Exodeoxyribonuclease 7 Small Subunit: Antibody Substitutions, Round by Round

The target is the exodeoxyribonuclease 7 small subunit from an unclassified member of the Planctomycetota.

Target sequence: MADNNISSLSFEQAIKKLTDIVGKIENGQISLEQSLAQYEQGMELIKHCRAILQKAEKKIEEISKEKEK

Starting template, an antibody Fv with heavy chain (H:) and light chain (L:), each numbered sequentially: VH: QVQLQESGPGLVKPSETLSLTCTVSGYSNILFRPWGWIRQPPGKGLEWIGSITALEGAYYNPSLKTRVTISVDTSKNQFSLKLSSVTAADTAVYYCARDNYAILLALLFGTIAFGIWGQGTMVTVSS VL: QSALTQPPSASGSPGQSVTISCTGTSSDIGGYGYVSWYQQHPGKAPKLMIYEVSKRPSGVPDRFSGSKSGNTASLTVSGLQAEDEADYYCSSDESPFVPVFGGGTKLTVL

Computed backbone of the complex, before any changes:
């Protein structure tokens, strides 16, 4: 449930949250188990970021094809 | 201070397996960074061999892929290279290196830039 | 095993600027592939000088700069100094996590 809000994040919000996760893991102050949990949440954020970028790239492609016509 | 040190035999016979280890000191989060192996034949340029993340697996240079295995030993804070069926063409200085990005950022950007390197170890393939 | 194309050599006098090119394709440099540059003195390990096309790691002087346009990346070394004499390699990802190096450029300080 804690990661259900990922789908509502903007690209910039997701990047900020991902950066915070990386800082926690790299800091070394959390356990291995907690680091793996943070890593898994980071992977969900990456999937969300990629989905946003993929949608943007598809729209740019559509615009470019209309210009060629 | 993060330091990387290559170790292994400097002389390997043709058709045998080249085996190297990179020991990481000053950094305890080996799982959460990509690690790479790069080689340089004498007088020639750099060639990427492969990279590994303990959590997402290994990536290999397509020209070497059938002969290369990279692995991580988290308990020893080490990662290793095995290159099978070596020939004289595999004579080179071998470097280990750490990606400049933590794994999550590397995955996001889809890129590797090696920010920290070992000193390199010369491996000669000769009978 | 695709390669990025660099001139085999470049030269300049102390205090001058020198630009080293690195040409790839639309699949790497010309696309969204980032570019890195490495400096290597004889007998030493490479050192990362530029990443993300134009960013410098801590400790790299600002006289080293990077850029790209189309399929070509450039490393510019301004205020050339004797210690800049080295080999320089570019790198870019031909696909995610699959970096490729250029052939290298020997920079000579005259």
């Amino acid at each position: 449930m804690a990661d259900n809000n990922i789908s509502s994040l903007s690209f910039e919000q997701a990047i900020k949250k991902l950066t915070d996760i990386v800082g926690k893991i790299e800091n070394g102050q959390i356990s291995l188990e907690q680091s793996l949990a943070q890593y898994e949440q980071g992977m969900e954020l990456i999937k969300h970021c990629r989905a946003i970028l993929q949608k943007a790239e598809k729209k740019i492609e559509e615009i470019s094809k209309e210009k060629e016509k | 201070q993060v330091q990387l040190q290559e170790s292994g035999p400097g002389l390997v016979k043709p058709s045998e397996t080249l085996s190297l280890t990179c020991t990481v000191s000053g950094y305890s989060n080996i799982l959460f960074r990509p690690w790479g192996w790069i080689r340089q034949p004498p007088g020639k340029g750099l060639e990427w061999i492969g990279s590994i993340t303990a959590l997402e697996g290994a990536y290999y240079n397509p020209s070497l892929k059938t002969r290369v295995t990279i692995s991580v030993d988290t308990s020893k804070n080490q990662f290793s290279l095995k290159l099978s069926s070596v020939t004289a063409a595999d004579t080179a200085v071998y470097y280990c290196a750490r990606d400049n990005y933590a794994i999550l950022l590397a995955l996001l950007f889809g890129t590797i830039a090696f920010g920290i390197w070992g000193q390199g170890t010369m491996v000669t393939v000769s009978s | 095993q695709s390669a990025l194309t660099q001139p085999p050599s470049a030269s300049g006098s102390p205090g001058q600027s020198v630009t080293i090119s690195c040409t790839g394709t639309s699949s790497d440099i010309g696309g969204y592939g980032y570019v890195s540059w490495y400096q290597q003195h004889p007998g030493k390990a490479p050192k990362l000088m530029i990443y993300e096309v134009s960013k410098r790691p801590s400790g790299v002087p600002d006289r080293f700069s990077g850029s790209k346009s189309g399929n070509t990346a450039s490393l510019t070394v301004s205020g050339l100094q004797a210690e800049d004499e080295a080999d320089y390699y570019c790198s870019s990802d031909e696909s995610p996590f699959v970096p490729v190096f250029g052939g290298g450029t020997k920079l000579t300080v005259l």

Every structure and every binding outcome below is computed; none of it comes from an assay.

1. If we swap in the H:I103L variant, does the binder hold onto the target any differently? Prediction: yes, it holds on far better, and H:I103L joins the template. Position 103 is in CDR-H3, where isoleucine lies against target Y39. Leucine makes the same listed contact. Both are nonpolar and equal in size, so the gain may come from how leucine's differently branched side chain fits beside the tyrosine ring.

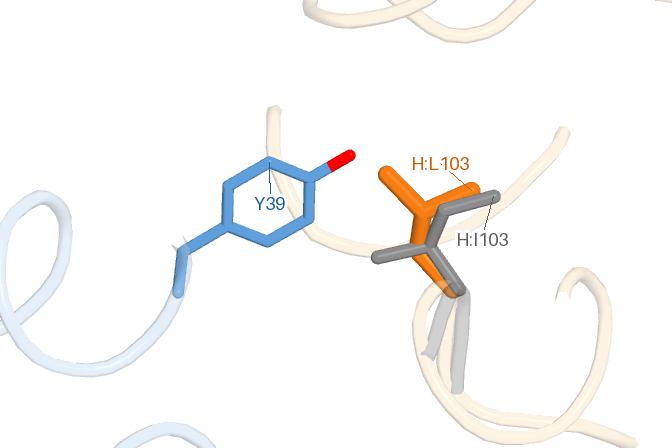
H:I103L in close-up, with the old side chain gray, the new one orange and target Y39 blue. Each close-up shows one of several predicted models, with close polar atoms joined by dashes; the text follows the consensus of the predictions, so the two can differ.

2. Weaker or stronger: the binder with H:Y101H? Prediction: neither, so the template stays as it is. Position 101 is in CDR-H3, but neither the tyrosine nor the histidine has a lasting contact with the target. H:L105 nearby picks up target L18, with no predicted benefit. A side chain that isn't touching the target probably has little direct say in binding.

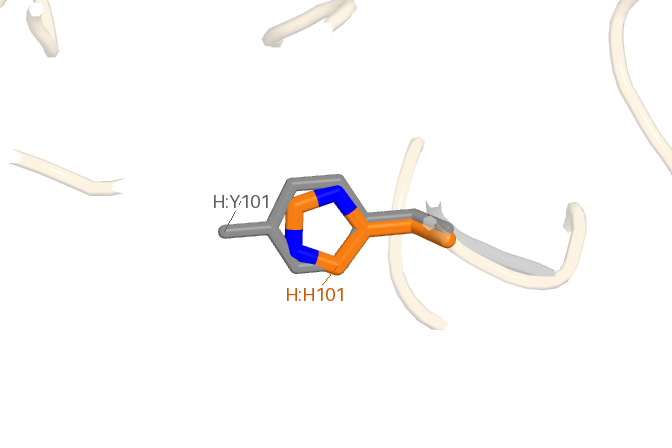
H:Y101H in close-up, with no target residue near enough to be drawn.

3. What verdict would you give H:Y27F plus H:L31T for binding the target? Prediction: neutral; binding is flat, and the pair is not carried forward. Both sit in CDR-H1. H:Y27 hydrogen-bonds to target E26 and rests against it; phenylalanine, lacking the hydroxyl, keeps only a faint touch. H:L31 grazes target L32, and threonine loses even that. The side-chain bond from H:N29 to the backbone of target I25 goes too, while H:A102 gains target V22. These peripheral contacts may contribute little, or the changes may offset one another.

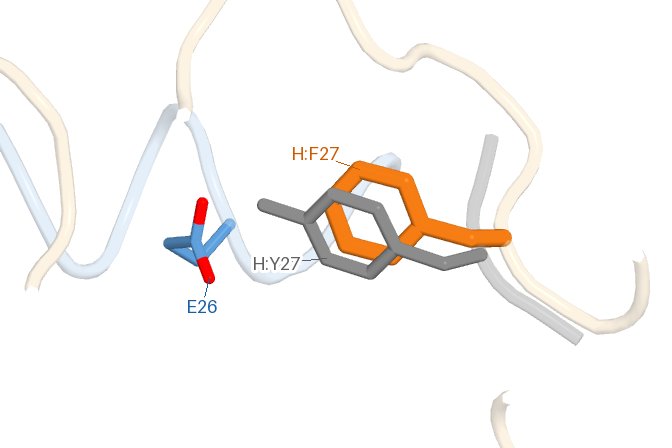
H:Y27F in close-up, with target E26.

4. Tell me whether L:G30R affects how the binder binds the target. Prediction: it doesn't appear to, and the template is unchanged. Position 30 is in CDR-L1, where glycine has no target contact. Arginine comes within slight reach of target E57. The charges are opposite, but the contact is probably too loose to count for much.

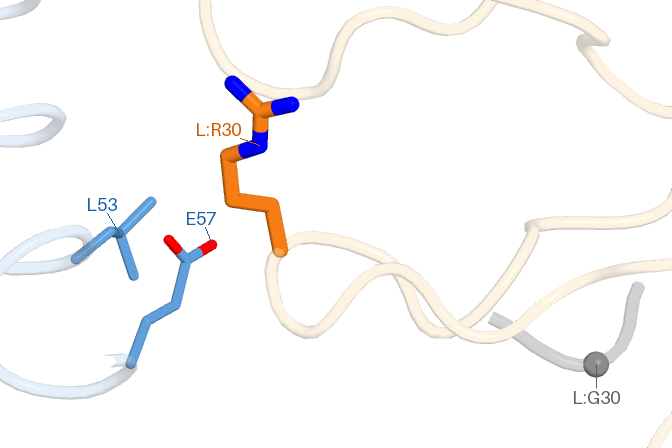
L:G30R in close-up, the old binder laid onto the new pose, with target L53 and E57.

5. If we swap in the H:L107Y variant, does the binder hold onto the target any differently? Prediction: yes, it loses some hold, and leucine stays. This CDR-H3 leucine covers target M43, while its backbone hydrogen-bonds to target R50. Tyrosine keeps both contacts, so the contact list doesn't explain the drop. One possible reason is that tyrosine's bulk and polar hydroxyl suit the spot beside nonpolar M43 less well.

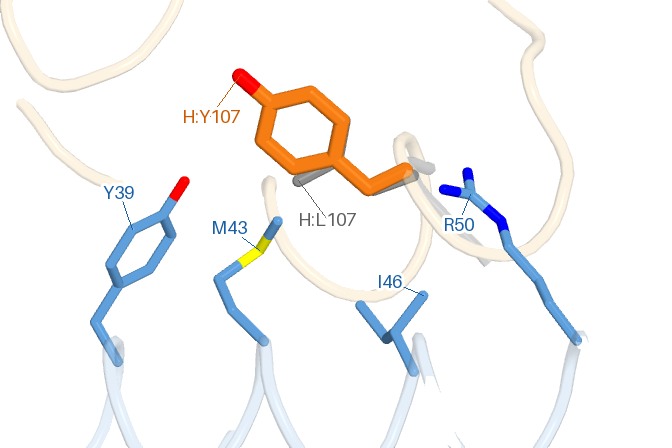
H:L107Y in close-up, with target Y39, M43, I46 and R50.

6. Weaker or stronger: the binder with H:F32L and H:L104M together? Prediction: much weaker, so neither is kept. H:F32, in CDR-H1, spans target I25, L32, S35, L36 and Y39. H:L104, in CDR-H3, reaches L18, V22, Y39, G42, M43 and I46. With both replaced, the model no longer places the binder reliably. Two broad nonpolar contacts are disturbed at once, which may be why, but the pair can't show which matters more.

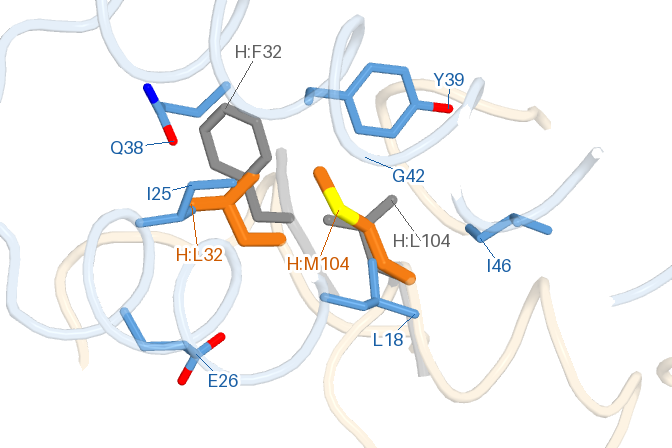
H:F32L and H:L104M in close-up, with target L18, I25, E26, Q38, Y39, G42 and I46.

7. What verdict would you give H:F32G plus H:L107H for binding the target? Prediction: unfavourable; binding goes down, and the template stands. Glycine at 32 has no side chain to cover L32, S35, L36 and Y39, and only brushes target I25 and E26. H:H107 keeps its neighbour M43 and its backbone bond to R50. Around target E26, H:Y27 and H:A102 let go, while H:R33 leans in and H:N29 bonds to the E26 backbone. The lost aromatic surface is a likely cause, though the histidine may share the blame.

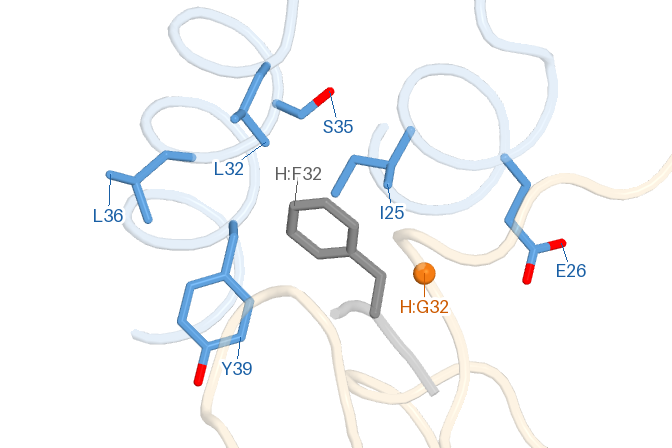
H:F32G in close-up, with target I25, E26, L32, S35, L36 and Y39.

8. Tell me whether H:L55D with H:L108I affects how the binder binds the target. Prediction: it seems to; binding weakens severely, and both are dropped. H:L55, in CDR-H2, rests on target L36 and Y39; H:L108, in CDR-H3, sits against I46. The altered binder has no reliable modelled position. A negative charge is a poor match for nonpolar L36, a plausible reason, but the isoleucine can't be cleared.

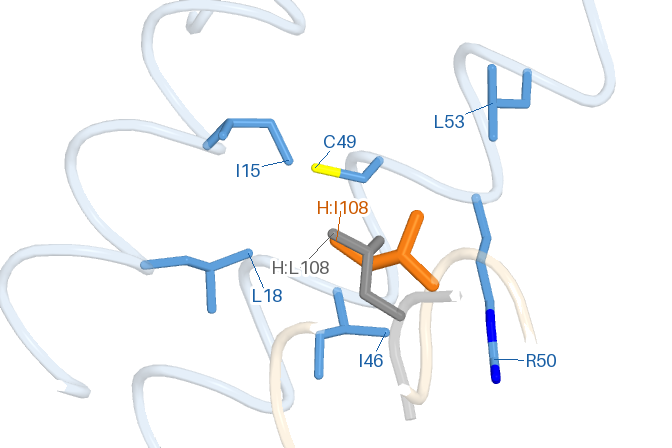
H:L108I in close-up, with target I15, L18, I46, C49, R50 and L53.

9. If we swap in the H:R33G and H:L108F variant, does the binder hold onto the target any differently? Prediction: yes, it loses hold badly, and the template is kept. H:R33, in CDR-H1, forms a salt bridge with target E26, which glycine cannot make. H:F108 replaces the leucine beside target I46 with a bulkier ring. Again the modelled placement is unreliable. Losing the charge pair may be costly, but the two substitutions aren't separated.

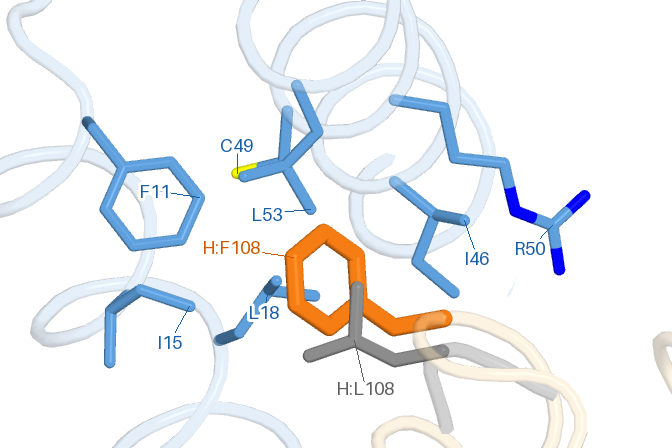
H:L108F in close-up, with target F11, I15, L18, I46, C49, R50 and L53.

10. Weaker or stronger: the binder with H:T53S and L:G30R? Prediction: stronger, and both join the template. H:T53 is in CDR-H2 and L:G30 in CDR-L1; neither position has a steady target contact before or after. The one listed change is a loss, as H:A102 moves off target E26. The contacts don't explain the gain. L:G30R alone was neutral in round 4, so H:T53S, or the combination, may be what helps.

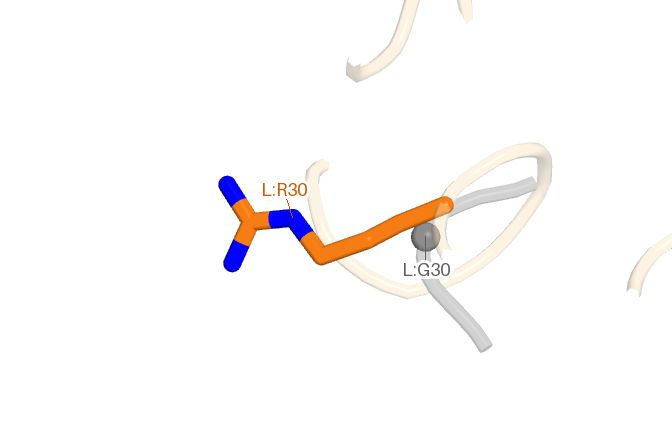
L:G30R in close-up, with no target residue near enough to be drawn.

11. What verdict would you give H:F109L plus H:I112F for binding the target? Prediction: favourable; binding goes up, and both are carried forward. They lie in CDR-H3, beyond the residues that meet the target, and have no steady contact with it in either form. An indirect effect, such as better support for the loop, is possible, but the contacts neither show it nor divide the credit.

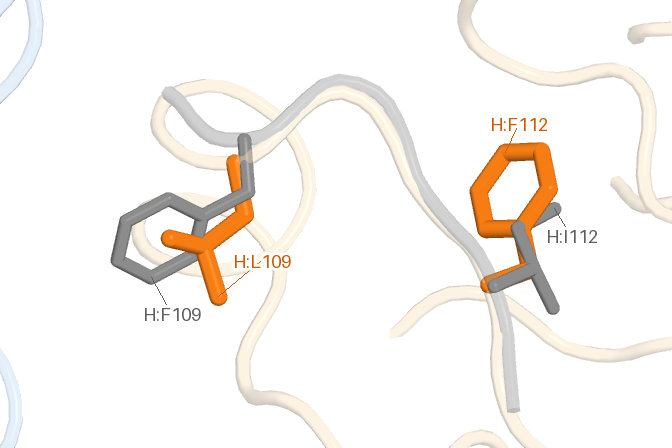
H:F109L and H:I112F in close-up, with no target residue near enough to be drawn.

12. Tell me whether H:F32Y with H:L105N affects how the binder binds the target. Prediction: it seems to; binding weakens, and the template is unchanged. Tyrosine at 32 still covers target I25, S35, L36 and Y39 but gives up L32. In CDR-H3, H:L105 sits against target V22, whereas asparagine only skims L18 and V22. Both newcomers bring polar groups to a largely nonpolar surface, which may explain the loss without dividing it between them.

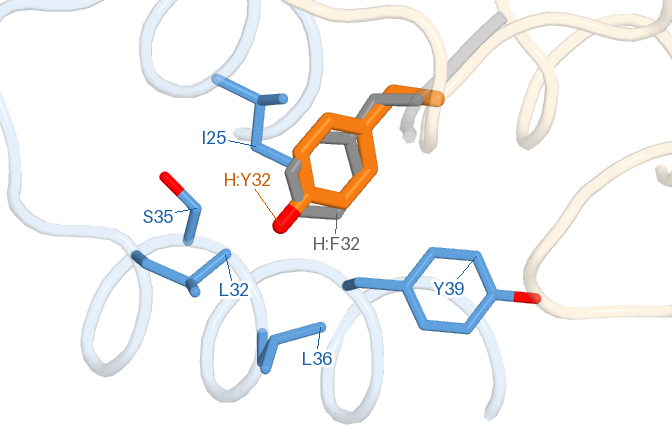
H:F32Y in close-up, with target I25, L32, S35, L36 and Y39.

13. If we swap in the H:L31Y and H:F32V variant, does the binder hold onto the target any differently? Prediction: yes, it loses hold by a wide margin, so neither is adopted. Valine at 32 keeps target I25 and adds E26, but leaves L32, S35, L36 and Y39. H:Y31 trades a light touch on L32 for one on S35. H:N29 loses its bond to the I25 backbone; H:L108 gains a backbone bond to R50 but leaves I15. Valine is probably too small to replace phenylalanine's coverage, though H:L31Y may contribute.

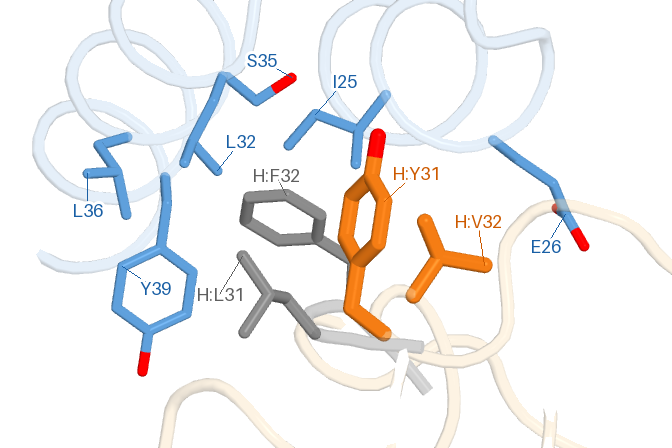
H:L31Y and H:F32V in close-up, with target I25, E26, L32, S35, L36 and Y39.

14. Weaker or stronger: the binder with H:E56A and H:L105F? Prediction: neither, and the template stays put. H:E56, in CDR-H2, hydrogen-bonds to target Y39 and lies against it; alanine leaves only a trace of contact. H:F105 keeps target V22 and spreads onto L18 and T19, while H:L108 leaves I15. The larger nonpolar ring may make up for the lost bond, or neither change may matter much.

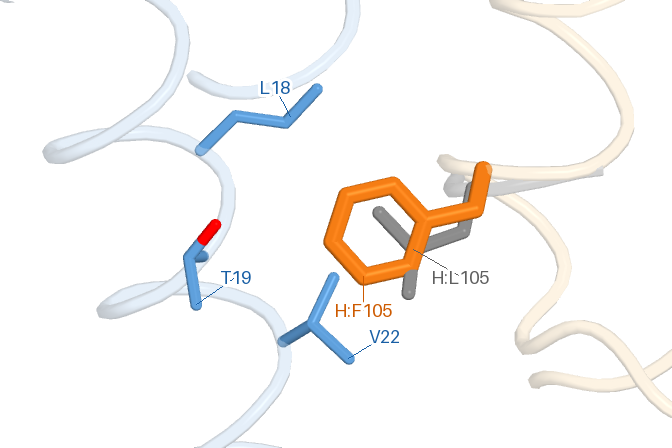
H:L105F in close-up, with target L18, T19 and V22.

15. What verdict would you give L:E94A for binding the target? Prediction: neutral; binding is flat, and the glutamate remains. Position 94 is in CDR-L3, and neither side chain has a steady target contact. Elsewhere, H:N29 loses its bond to the backbone of target I25, without a predicted penalty. Removing a charge this far from the target probably changes little.

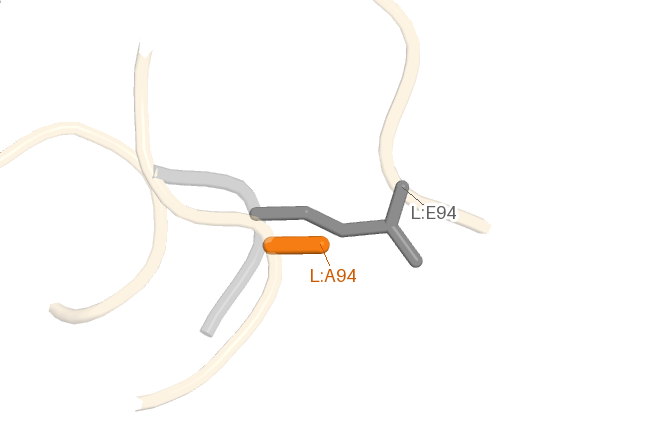
L:E94A in close-up, with no target residue near enough to be drawn.

16. Tell me whether H:A102M with H:L107Q affects how the binder binds the target. Prediction: it seems to; binding weakens, and neither is kept. Methionine at 102, in CDR-H3, settles onto target V22, I25 and E26, where alanine made only light contact. H:Q107 retains M43 and the backbone bond to R50, but H:L104 loses I46. More contact at 102 doesn't rescue the pair. Glutamine's polarity beside M43 is a possible cause, as is crowding from the methionine.

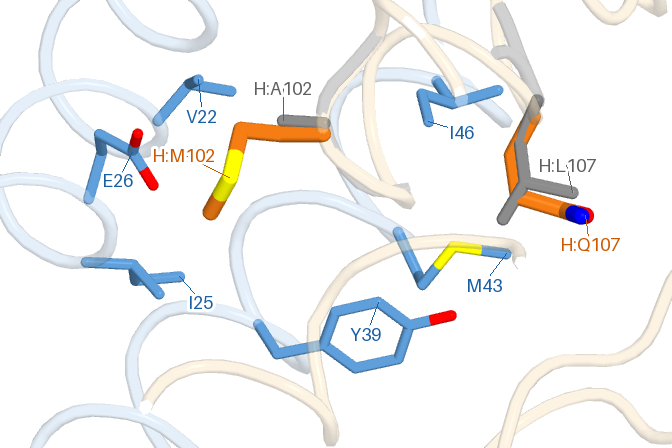
H:A102M and H:L107Q in close-up, with target V22, I25, E26, Y39, M43 and I46.

17. If we swap in the L:Y32M variant, does the binder hold onto the target any differently? Prediction: not really; same as before, and the tyrosine stays. Position 32 is in CDR-L1, and neither residue steadily meets the target. Exchanging an aromatic side chain for a flexible nonpolar one probably matters little where there is no target surface to meet.

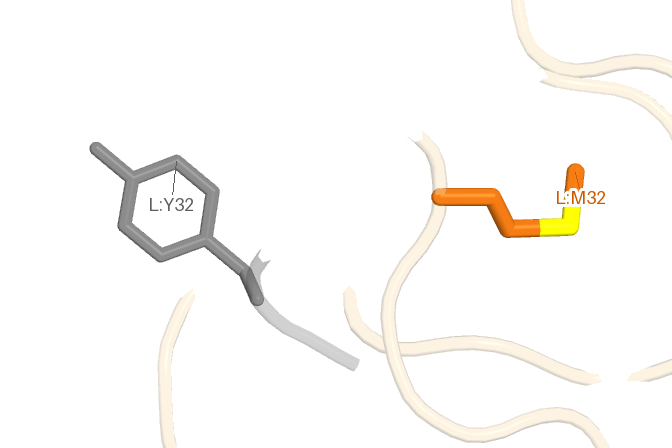
L:Y32M in close-up, the old binder laid onto the new pose, with no target residue near enough to be drawn.

18. Weaker or stronger: the binder with H:N29R and H:L104V? Prediction: much weaker, and the template keeps both original residues. Arginine at 29 adds side-chain bonds to the backbones of target G28 and I30, keeps the one to I25, and lies against G28. Valine at 104 keeps L18, Y39 and I46 but gives up V22, G42 and M43. H:Y27 and H:A102 gain E26 and V22 respectively, while H:L108 loses I15 and L18. The shorter valine probably fills the central site less well, though H:N29R can't be ruled out.

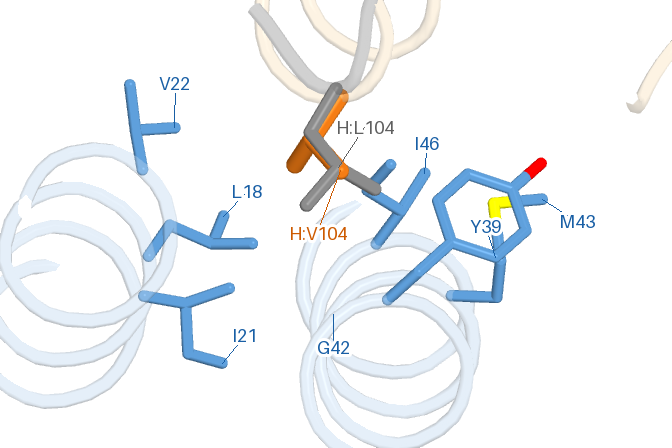
H:L104V in close-up, with target L18, I21, V22, Y39, G42, M43 and I46.

The best predicted binder carries H:I103L, H:T53S, L:G30R, H:F109L and H:I112F, and is predicted to bind far better than the starting antibody.

Final sequence: VH: QVQLQESGPGLVKPSETLSLTCTVSGYSNILFRPWGWIRQPPGKGLEWIGSISALEGAYYNPSLKTRVTISVDTSKNQFSLKLSSVTAADTAVYYCARDNYALLLALLLGTFAFGIWGQGTMVTVSS VL: QSALTQPPSASGSPGQSVTISCTGTSSDIRGYGYVSWYQQHPGKAPKLMIYEVSKRPSGVPDRFSGSKSGNTASLTVSGLQAEDEADYYCSSDESPFVPVFGGGTKLTVL

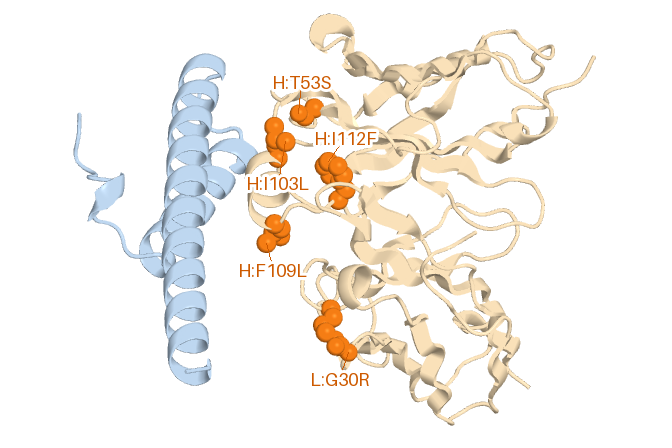
The whole final complex, with the target pale blue, the binder pale orange and the side chains that differ from the start shown as orange spheres.

What this target wants from a binder

The predictions favor a heavy chain that lays nonpolar side chains along the target's helices. Keep phenylalanine at H:32: leucine, glycine, tyrosine and valine all accompany losses, though always beside a second substitution. Keep leucine at H:104, where methionine and valine do poorly, also in pairs. At H:107, leucine is favored over tyrosine, which weakens binding on its own; histidine and glutamine appear only in weaker pairs. At H:103, leucine clearly beats isoleucine.

Leucine is also the safer choice at H:55 and H:108, and arginine at H:33 supplies a positive charge for target E26, but the evidence for all three comes from pairs. H:105 seems to want a nonpolar residue: phenylalanine is tolerated in a neutral pair, while asparagine appears in a weaker one.

Avoid placing charge or extra polarity against the nonpolar surface, and don't count contacts as proof of gain: added contacts at H:29 and H:102 come with weaker predicted binding. The hydrogen bonds from H:Y27 and H:E56 look dispensable in the pairs tried. Finally, positions away from the target deserve testing, since H:T53S with L:G30R, and H:F109L with H:I112F, bring predicted gains that the contacts don't explain.